# Fitting a minibinder to a Paenibacillus nucleotidyltransferase domain

This site on a Paenibacillus nucleotidyltransferase domain-containing protein posed a mixed chemical problem. Acidic side chains, which are costly to strip of water, lay among exposed aromatic and aliphatic groups, which favor burial. A 66-residue minibinder had to accommodate both. Every structure and outcome here reflects a computed view of the interface, not a laboratory measurement.

Target sequence: MNKLTAEQISTLTDVEQKSIHKLKERVSEIFHLQSLILFGSKARGDFEDSSDVDVLVLVEEEKDWHNQEKLSDITFEINMKYDTQLTCILENCRNWETEDEGIWLPLKDNISREGIVIEI

Starting binder: QNFFDDEFWRNYRLLQRFPRIRRLARRQWRLLIQSARSPRDLDDSARAQAALVEKMARRVREHLLQ

The predicted pose of the binder on its target:
């Protein structure tokens, strides 16, 4: 999986790059952030002007509804401030490395194939 | 448990007046479903989505009161 800074990812606009830096800052305040992984059309390069910026947020904490809500709150606030369309999913970094069954597998396979680790 | 109750749909209907917010809510829901590993994860995803929609609706109502 490629590793690029937000500024090196040519599919991201200037304001999307700024919103990702803010995401890293806000997430790091409440989670032990391991990595941010860009996926979806912005990672593949087949995006449109209105495309979402899909980000997998890997943390050391558990994936539960409280933590999912906290990430959604952060994402919503950033989207309102920067007029962006970040869409983030939370995952425990150990589960990401070891999970190989369930509904998750099609999405995990796509992210593993197309994902870009965002260096921050 | 049904986290998409009458209050949820009332809030969600308010958001339909704001296409960008509705699109963000729909995309987030699709991703929460796709990231679920089990039926229990789906319950957690629904609960998180209901909380998000409530927060969005609250922010919209606060704006309308100004």
């Amino acid at each position: 999986m490629n590793k690029l800074t937000a500024e090196q990812i040519s599919t991201l606009t200037d304001v999307e790059q700024k919103s990702i830096h803010k995401l890293k800052e806000r997430v790091s305040e409440i989670f032990h952030l391991q990595s941010l992984i860009l996926f979806g059309s912005k990672a593949r390069g087949d995006f449109e002007d209105s495309s979402d910026v899909d980000v997998l947020v890997l943390v050391e904490e558990e994936k539960d509804w409280h933590n999912q809500e906290k990430l959604s709150d952060i994402t919503f606030e950033i989207n309102m401030k920067y007029d962006t369309q970040l869409t983030c999913i939370l995952e425990n970094c150990r589960n990401w490395e070891t999970e190989d069954e369930g509904i998750w597998l099609p999405l995990k396979d796509n992210i593993s194939r197309e994902g870009i680790v965002i260096e921050i | 448990q049904n986290f998409f109750d009458d209050e949820f749909w009332r809030n969600y209907r308010l958001l339909q007046r704001f296409p960008r917010i509705r699109r963000l809510a729909r995309r987030q829901w699709r991703l929460l479903i796709q990231s679920a590993r089990s039926p229990r994860d789906l319950d957690d995803s629904a609960r998180a989505q209901a909380a998000l929609v409530e927060k969005m609706a609250r922010r919209v109502r606060e704006h309308l009161l100004q």

Each step altered the incumbent, the best design so far, and its changes were carried forward only if predicted binding improved.

## The ends of the interface and the acidic patch

The first step was I21M, in the binder's second helix, where Ile21 had no consistent contact with the target. Following this change, the complex showed improved predicted binding, and the variant became the incumbent. Met21 lay against the target's Phe76 and Met80, so its longer, flexible chain probably reached a nonpolar patch that isoleucine could not.

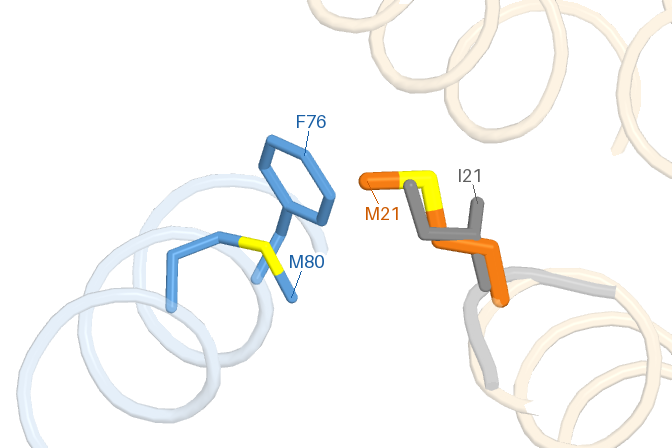
I21M beside target Phe76 and Met80, with the old side chain in gray, the new one in orange and target residues in blue. Here and below, any dashes link polar atoms that lie close in one sampled model; a bond that most other predictions lack is treated as absent in the text.

Next, R27T was paired with R47F. Binder Arg27 had formed salt bridges with target Asp52 and Asp54 and touched Thr87, while Arg47, in the binder's third helix, had rested on target Trp65. The variant's predicted affinity was far lower than the incumbent's. No reliable bound arrangement emerged. Losing the salt bridges was a plausible cause, but this step could not apportion blame between the changes.

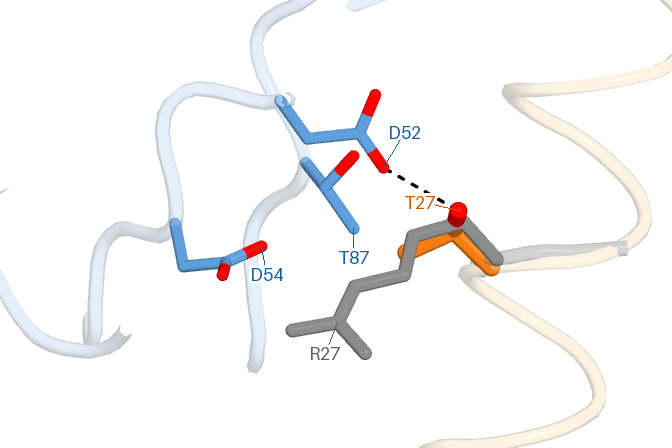
R27T with target Asp52, Asp54 and Thr87.

R47F was then tried alone, replacing the arginine against target Trp65. This mutant, too, looked like a large setback in the prediction. Again the binder could not be placed with confidence. R47F was therefore damaging by itself, and the cost of R27T remained unknown. An aromatic neighbor does not guarantee that another ring will suit.

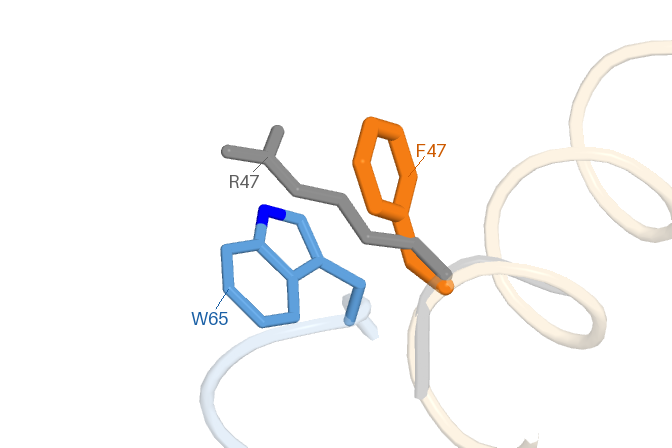
R47F with target Trp65.

## Around the target's Lys63 and Trp65

D41E lengthened binder Asp41, which had lacked a stable partner on the target. Following this change, the modelled complex showed improved binding, and Glu41 joined Met21 in the incumbent. The extra methylene apparently brought the carboxylate within reach of target Lys63, where it formed a salt bridge. The nearby binder loop also traded partners: it left target Trp104, and its Arg37 engaged target Asp100 and Leu105. The gain may thus have involved more than the new charge pair.

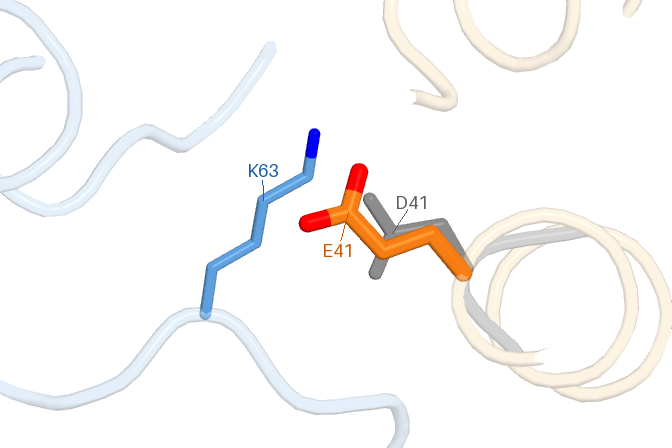
D41E with target Lys63.

R47M put a flexible, nonpolar chain in place of the arginine on target Trp65. The variant's computed affinity seemed lower than the incumbent's. Met47 still touched the tryptophan, which suggested that contact alone was insufficient and that arginine's polarity or flat guanidinium group contributed something.

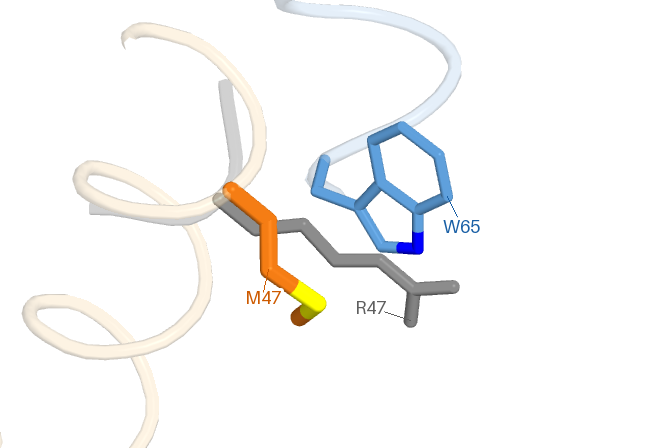
R47M with target Trp65.

S45Y and K55I came together. Binder Ser45 had only grazed target Gln68, whereas Lys55 had lain along target Asp73 and Phe76 and paired with Glu77. The double mutant looked like a step backward in predicted binding. Tyr45 met target Gln68 and hydrogen-bonded to Lys63, but Ile55 scarcely reached the target. The lost lysine contacts may have outweighed the tyrosine's gains, although neither change was tested separately.

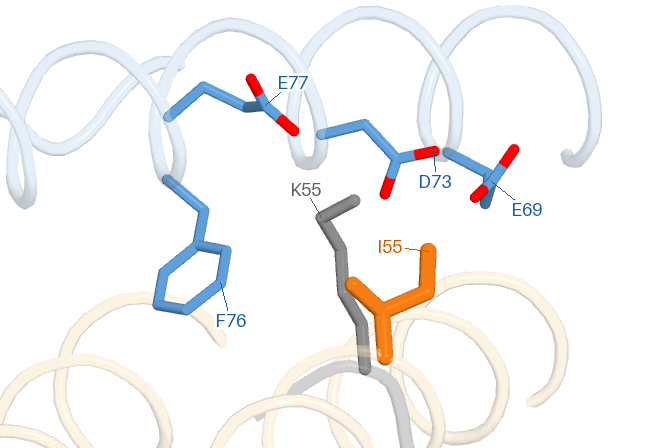
K55I with target Glu69, Asp73, Phe76 and Glu77.

## The target's Leu107 and Trp65

Q34I replaced binder Gln34, which had leaned on target Leu107. Following the change, the complex showed impaired binding in the prediction. Ile34 kept that contact, but binder Gln28 lost touch with target Thr87. A more hydrophobic residue apparently offered no advantage here and may have nudged the helix.

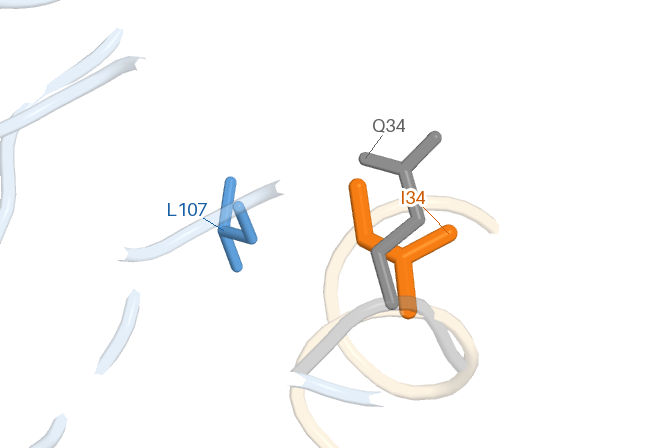
Q34I with target Leu107.

R47H exchanged the arginine beside target Trp65 for histidine. Seemingly, the variant's predicted affinity was about the same as the incumbent's, so it was not adopted at this step. His47 maintained the tryptophan contact. Histidine and arginine both carry flat, polar, nitrogen-containing groups, which may explain why they served where phenylalanine and methionine did not.

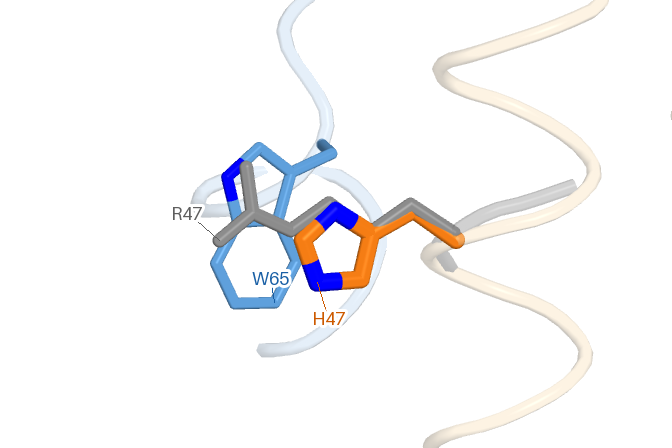
R47H with target Trp65.

Q34Y offered target Leu107 an aromatic ring in place of the binder's glutamine. Frankly, the modelled mutant looked like a step backward. Tyr34 touched the leucine, and binder Gln28 again parted from target Thr87. Both replacements might have disturbed the seating of the helix, though the contacts alone did not establish why glutamine fared better.

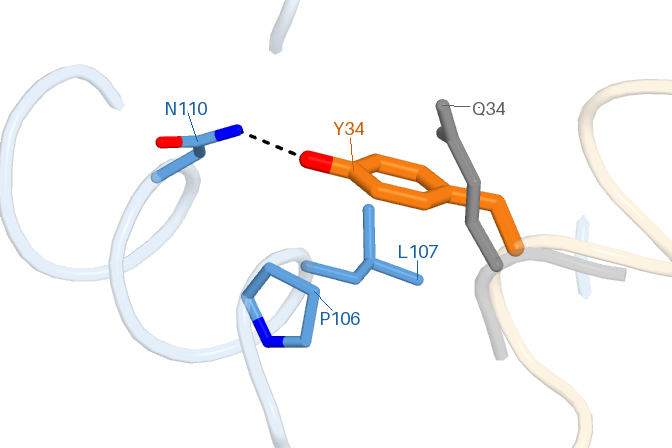
Q34Y with target Pro106, Leu107 and Asn110.

## The binder's loop and the target's strands

R37L removed the charge from the binder's loop. Arg37 had formed salt bridges with target Glu91 and Asp100 and touched Leu105, while sitting near the target's like-charged Lys63. Following this change, predicted binding was severely impaired. The complex was too uncertain for new contacts to be read. Presumably, attraction to the acids mattered much more than any repulsion from the lysine.

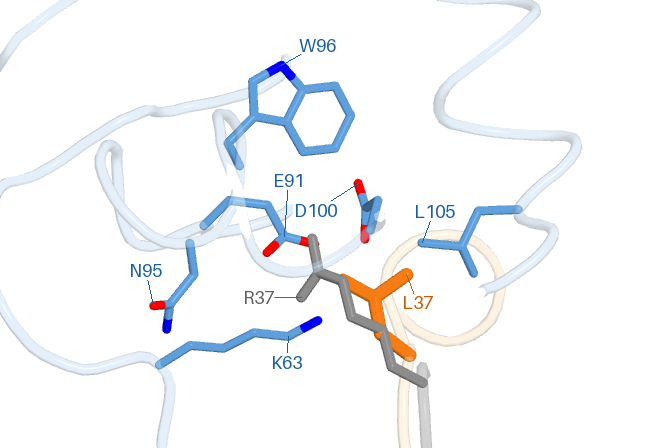
R37L laid onto the earlier design's pose, with target Lys63, Glu91, Asp100 and Leu105.

L31Y enlarged binder Leu31, which had nestled among target Phe39, Thr87 and Ile89. The variant's expected affinity was lower than the incumbent's. Tyr31 kept those neighbors and added a hydrogen bond to target Asp54, but binder Arg27 and Gln28 both lost contact with target Thr87. The ring probably crowded this region, a reminder that a new hydrogen bond need not repay the disruption around it.

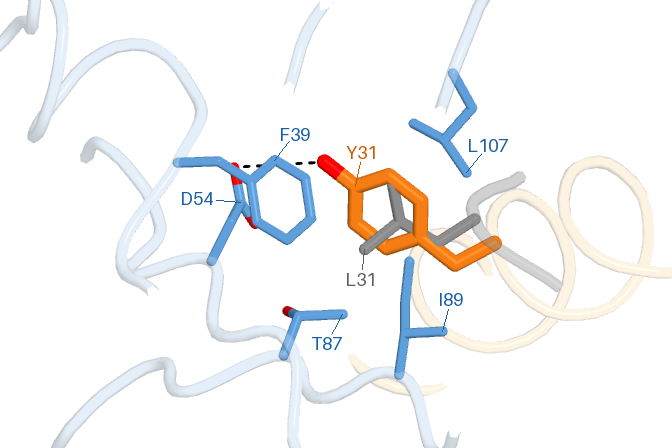
L31Y with target Phe39, Asp54, Thr87 and Ile89.

R37K substituted lysine for the loop arginine that had engaged target Glu91, Asp100 and Leu105. In the prediction, this mutant looked like a wash, and arginine stayed. Lys37 retained the Asp100 salt bridge and the Leu105 contact but not the bridge to Glu91. Set beside the leucine result, this suggested that positive charge mattered more than exact shape. Binder Gln28 also left target Thr87 here, so that loss was not always costly.

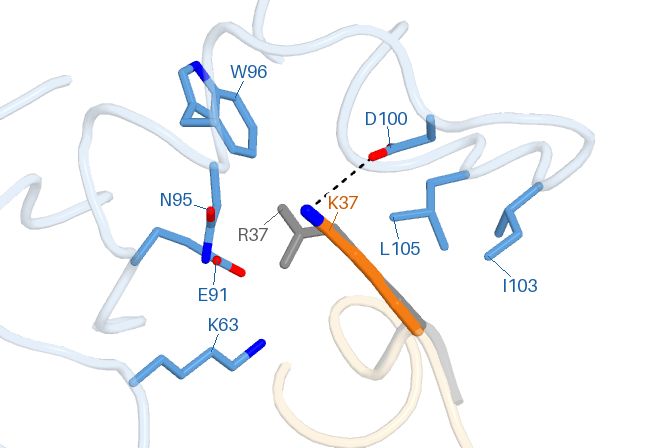
R37K with target Lys63, Glu91, Asp100 and Leu105.

## Along the binder's third helix

D44H replaced binder Asp44, another neighbor of target Trp65. Following the change, the complex showed essentially unchanged predicted binding, and the incumbent stood. His44 touched target Asp64 and Trp65 and hydrogen-bonded to the latter's backbone. The contacts did not explain the lack of benefit, though the cost of displacing water may have offset them.

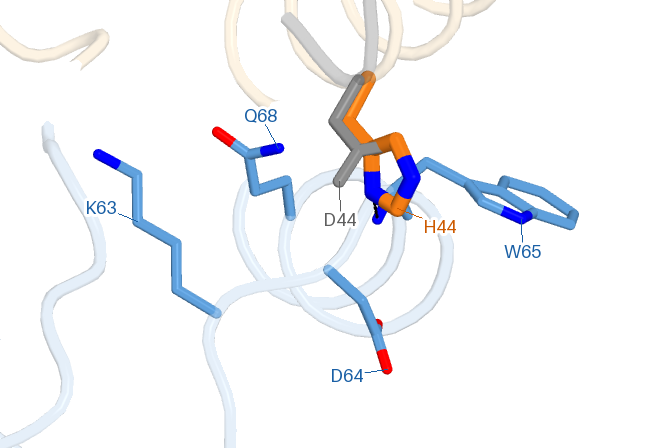
D44H with target Lys63, Asp64, Trp65 and Gln68.

The next step combined R47H with R59W. Binder Arg47 had rested on target Trp65, while Arg59 had touched target Phe76 and Met80 and paired with Glu77. The variant's predicted affinity was higher than the incumbent's, and both changes were carried forward. His47 stayed on Trp65, and Trp59 covered Phe76 and Met80 without the salt bridge. Because R47H alone had been neutral on the same incumbent, the gain likely came from tryptophan's broad face against the nonpolar patch, though cooperation between the changes was not excluded.

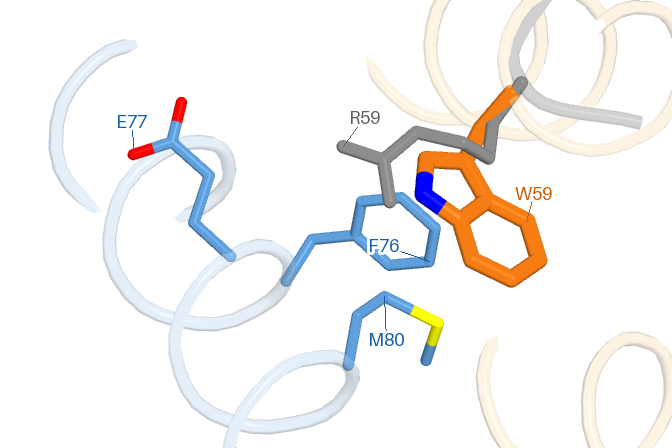
R59W with target Phe76, Glu77 and Met80.

D44M placed a nonpolar chain where binder Asp44 had met target Trp65. The mutant looked like a draw in computed binding and was not kept. Met44 touched target Asp64 instead of the tryptophan. With aspartate, histidine and methionine faring alike, this position seemed fairly indifferent to chemistry.

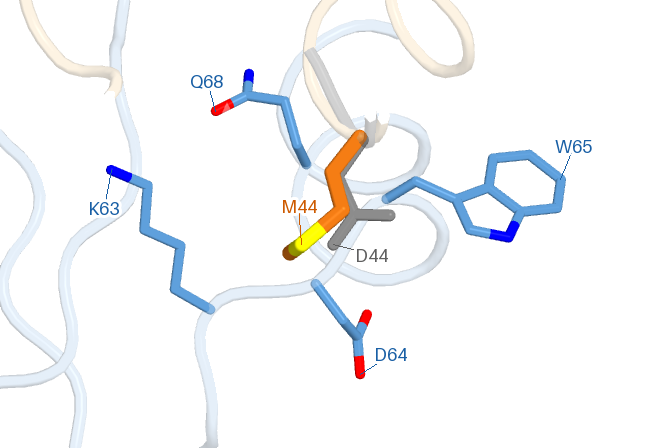
D44M with target Lys63, Asp64, Trp65 and Gln68.

## The tip of the binder's second helix

S35W greatly enlarged binder Ser35, whose backbone had hydrogen-bonded to target Lys63. Following this change, modelled binding was about the same, so serine remained. Trp35 reached target Leu56, Ile89, Trp96, Leu107, Lys108 and Ile111 and hydrogen-bonded to Glu91, while the bond to Lys63 disappeared. There was evidently room for the ring, but why so much added contact brought no advantage was unclear.

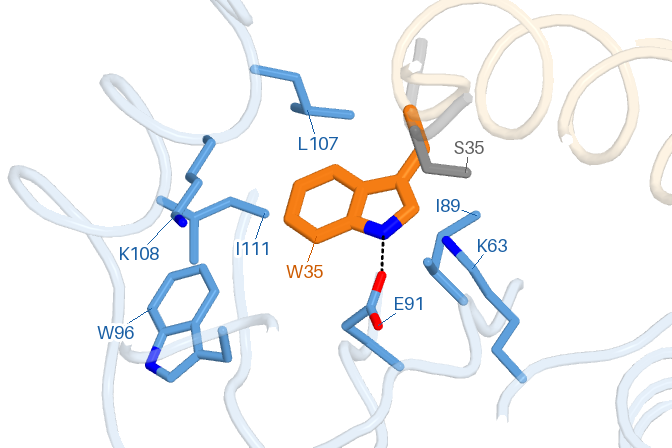
S35W with target Lys63, Ile89, Glu91, Trp96 and Leu107.

## The whole interface

The best design carried I21M, D41E, R47H and R59W. Its predicted binding was far better than the starting binder's, and its interface was modelled with confidence.

Final binder: QNFFDDEFWRNYRLLQRFPRMRRLARRQWRLLIQSARSPRELDDSAHAQAALVEKMARWVREHLLQ

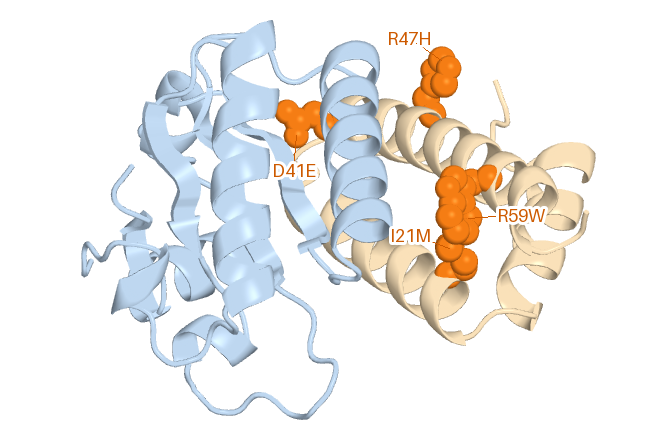
The final complex, with the target in pale blue, the binder in pale orange and the side chains that differ from the start as orange spheres.

The predictions favored nonpolar side chains long or broad enough to cover the target's Phe76 and Met80, as binder Met21 and Trp59 did. They also favored complementary charges with sufficient reach: glutamate at binder position 41 for target Lys63, and arginine or lysine at position 37 for target Asp100. Against target Trp65, binder position 47 did best with a flat, polar group, either arginine or histidine. Leu31 and Gln34 of the binder outperformed the replacements tried. Its Arg20, Arg23, Arg27 and Lys55 paired with target acids in the final model, although their individual worth was never isolated.

The predictions disfavored leucine in place of the charge at binder position 37, phenylalanine or methionine at 47, tyrosine's bulk at 31, and isoleucine or tyrosine at 34. Positions 35 and 44 tolerated larger side chains, but extra contact there brought no predicted gain.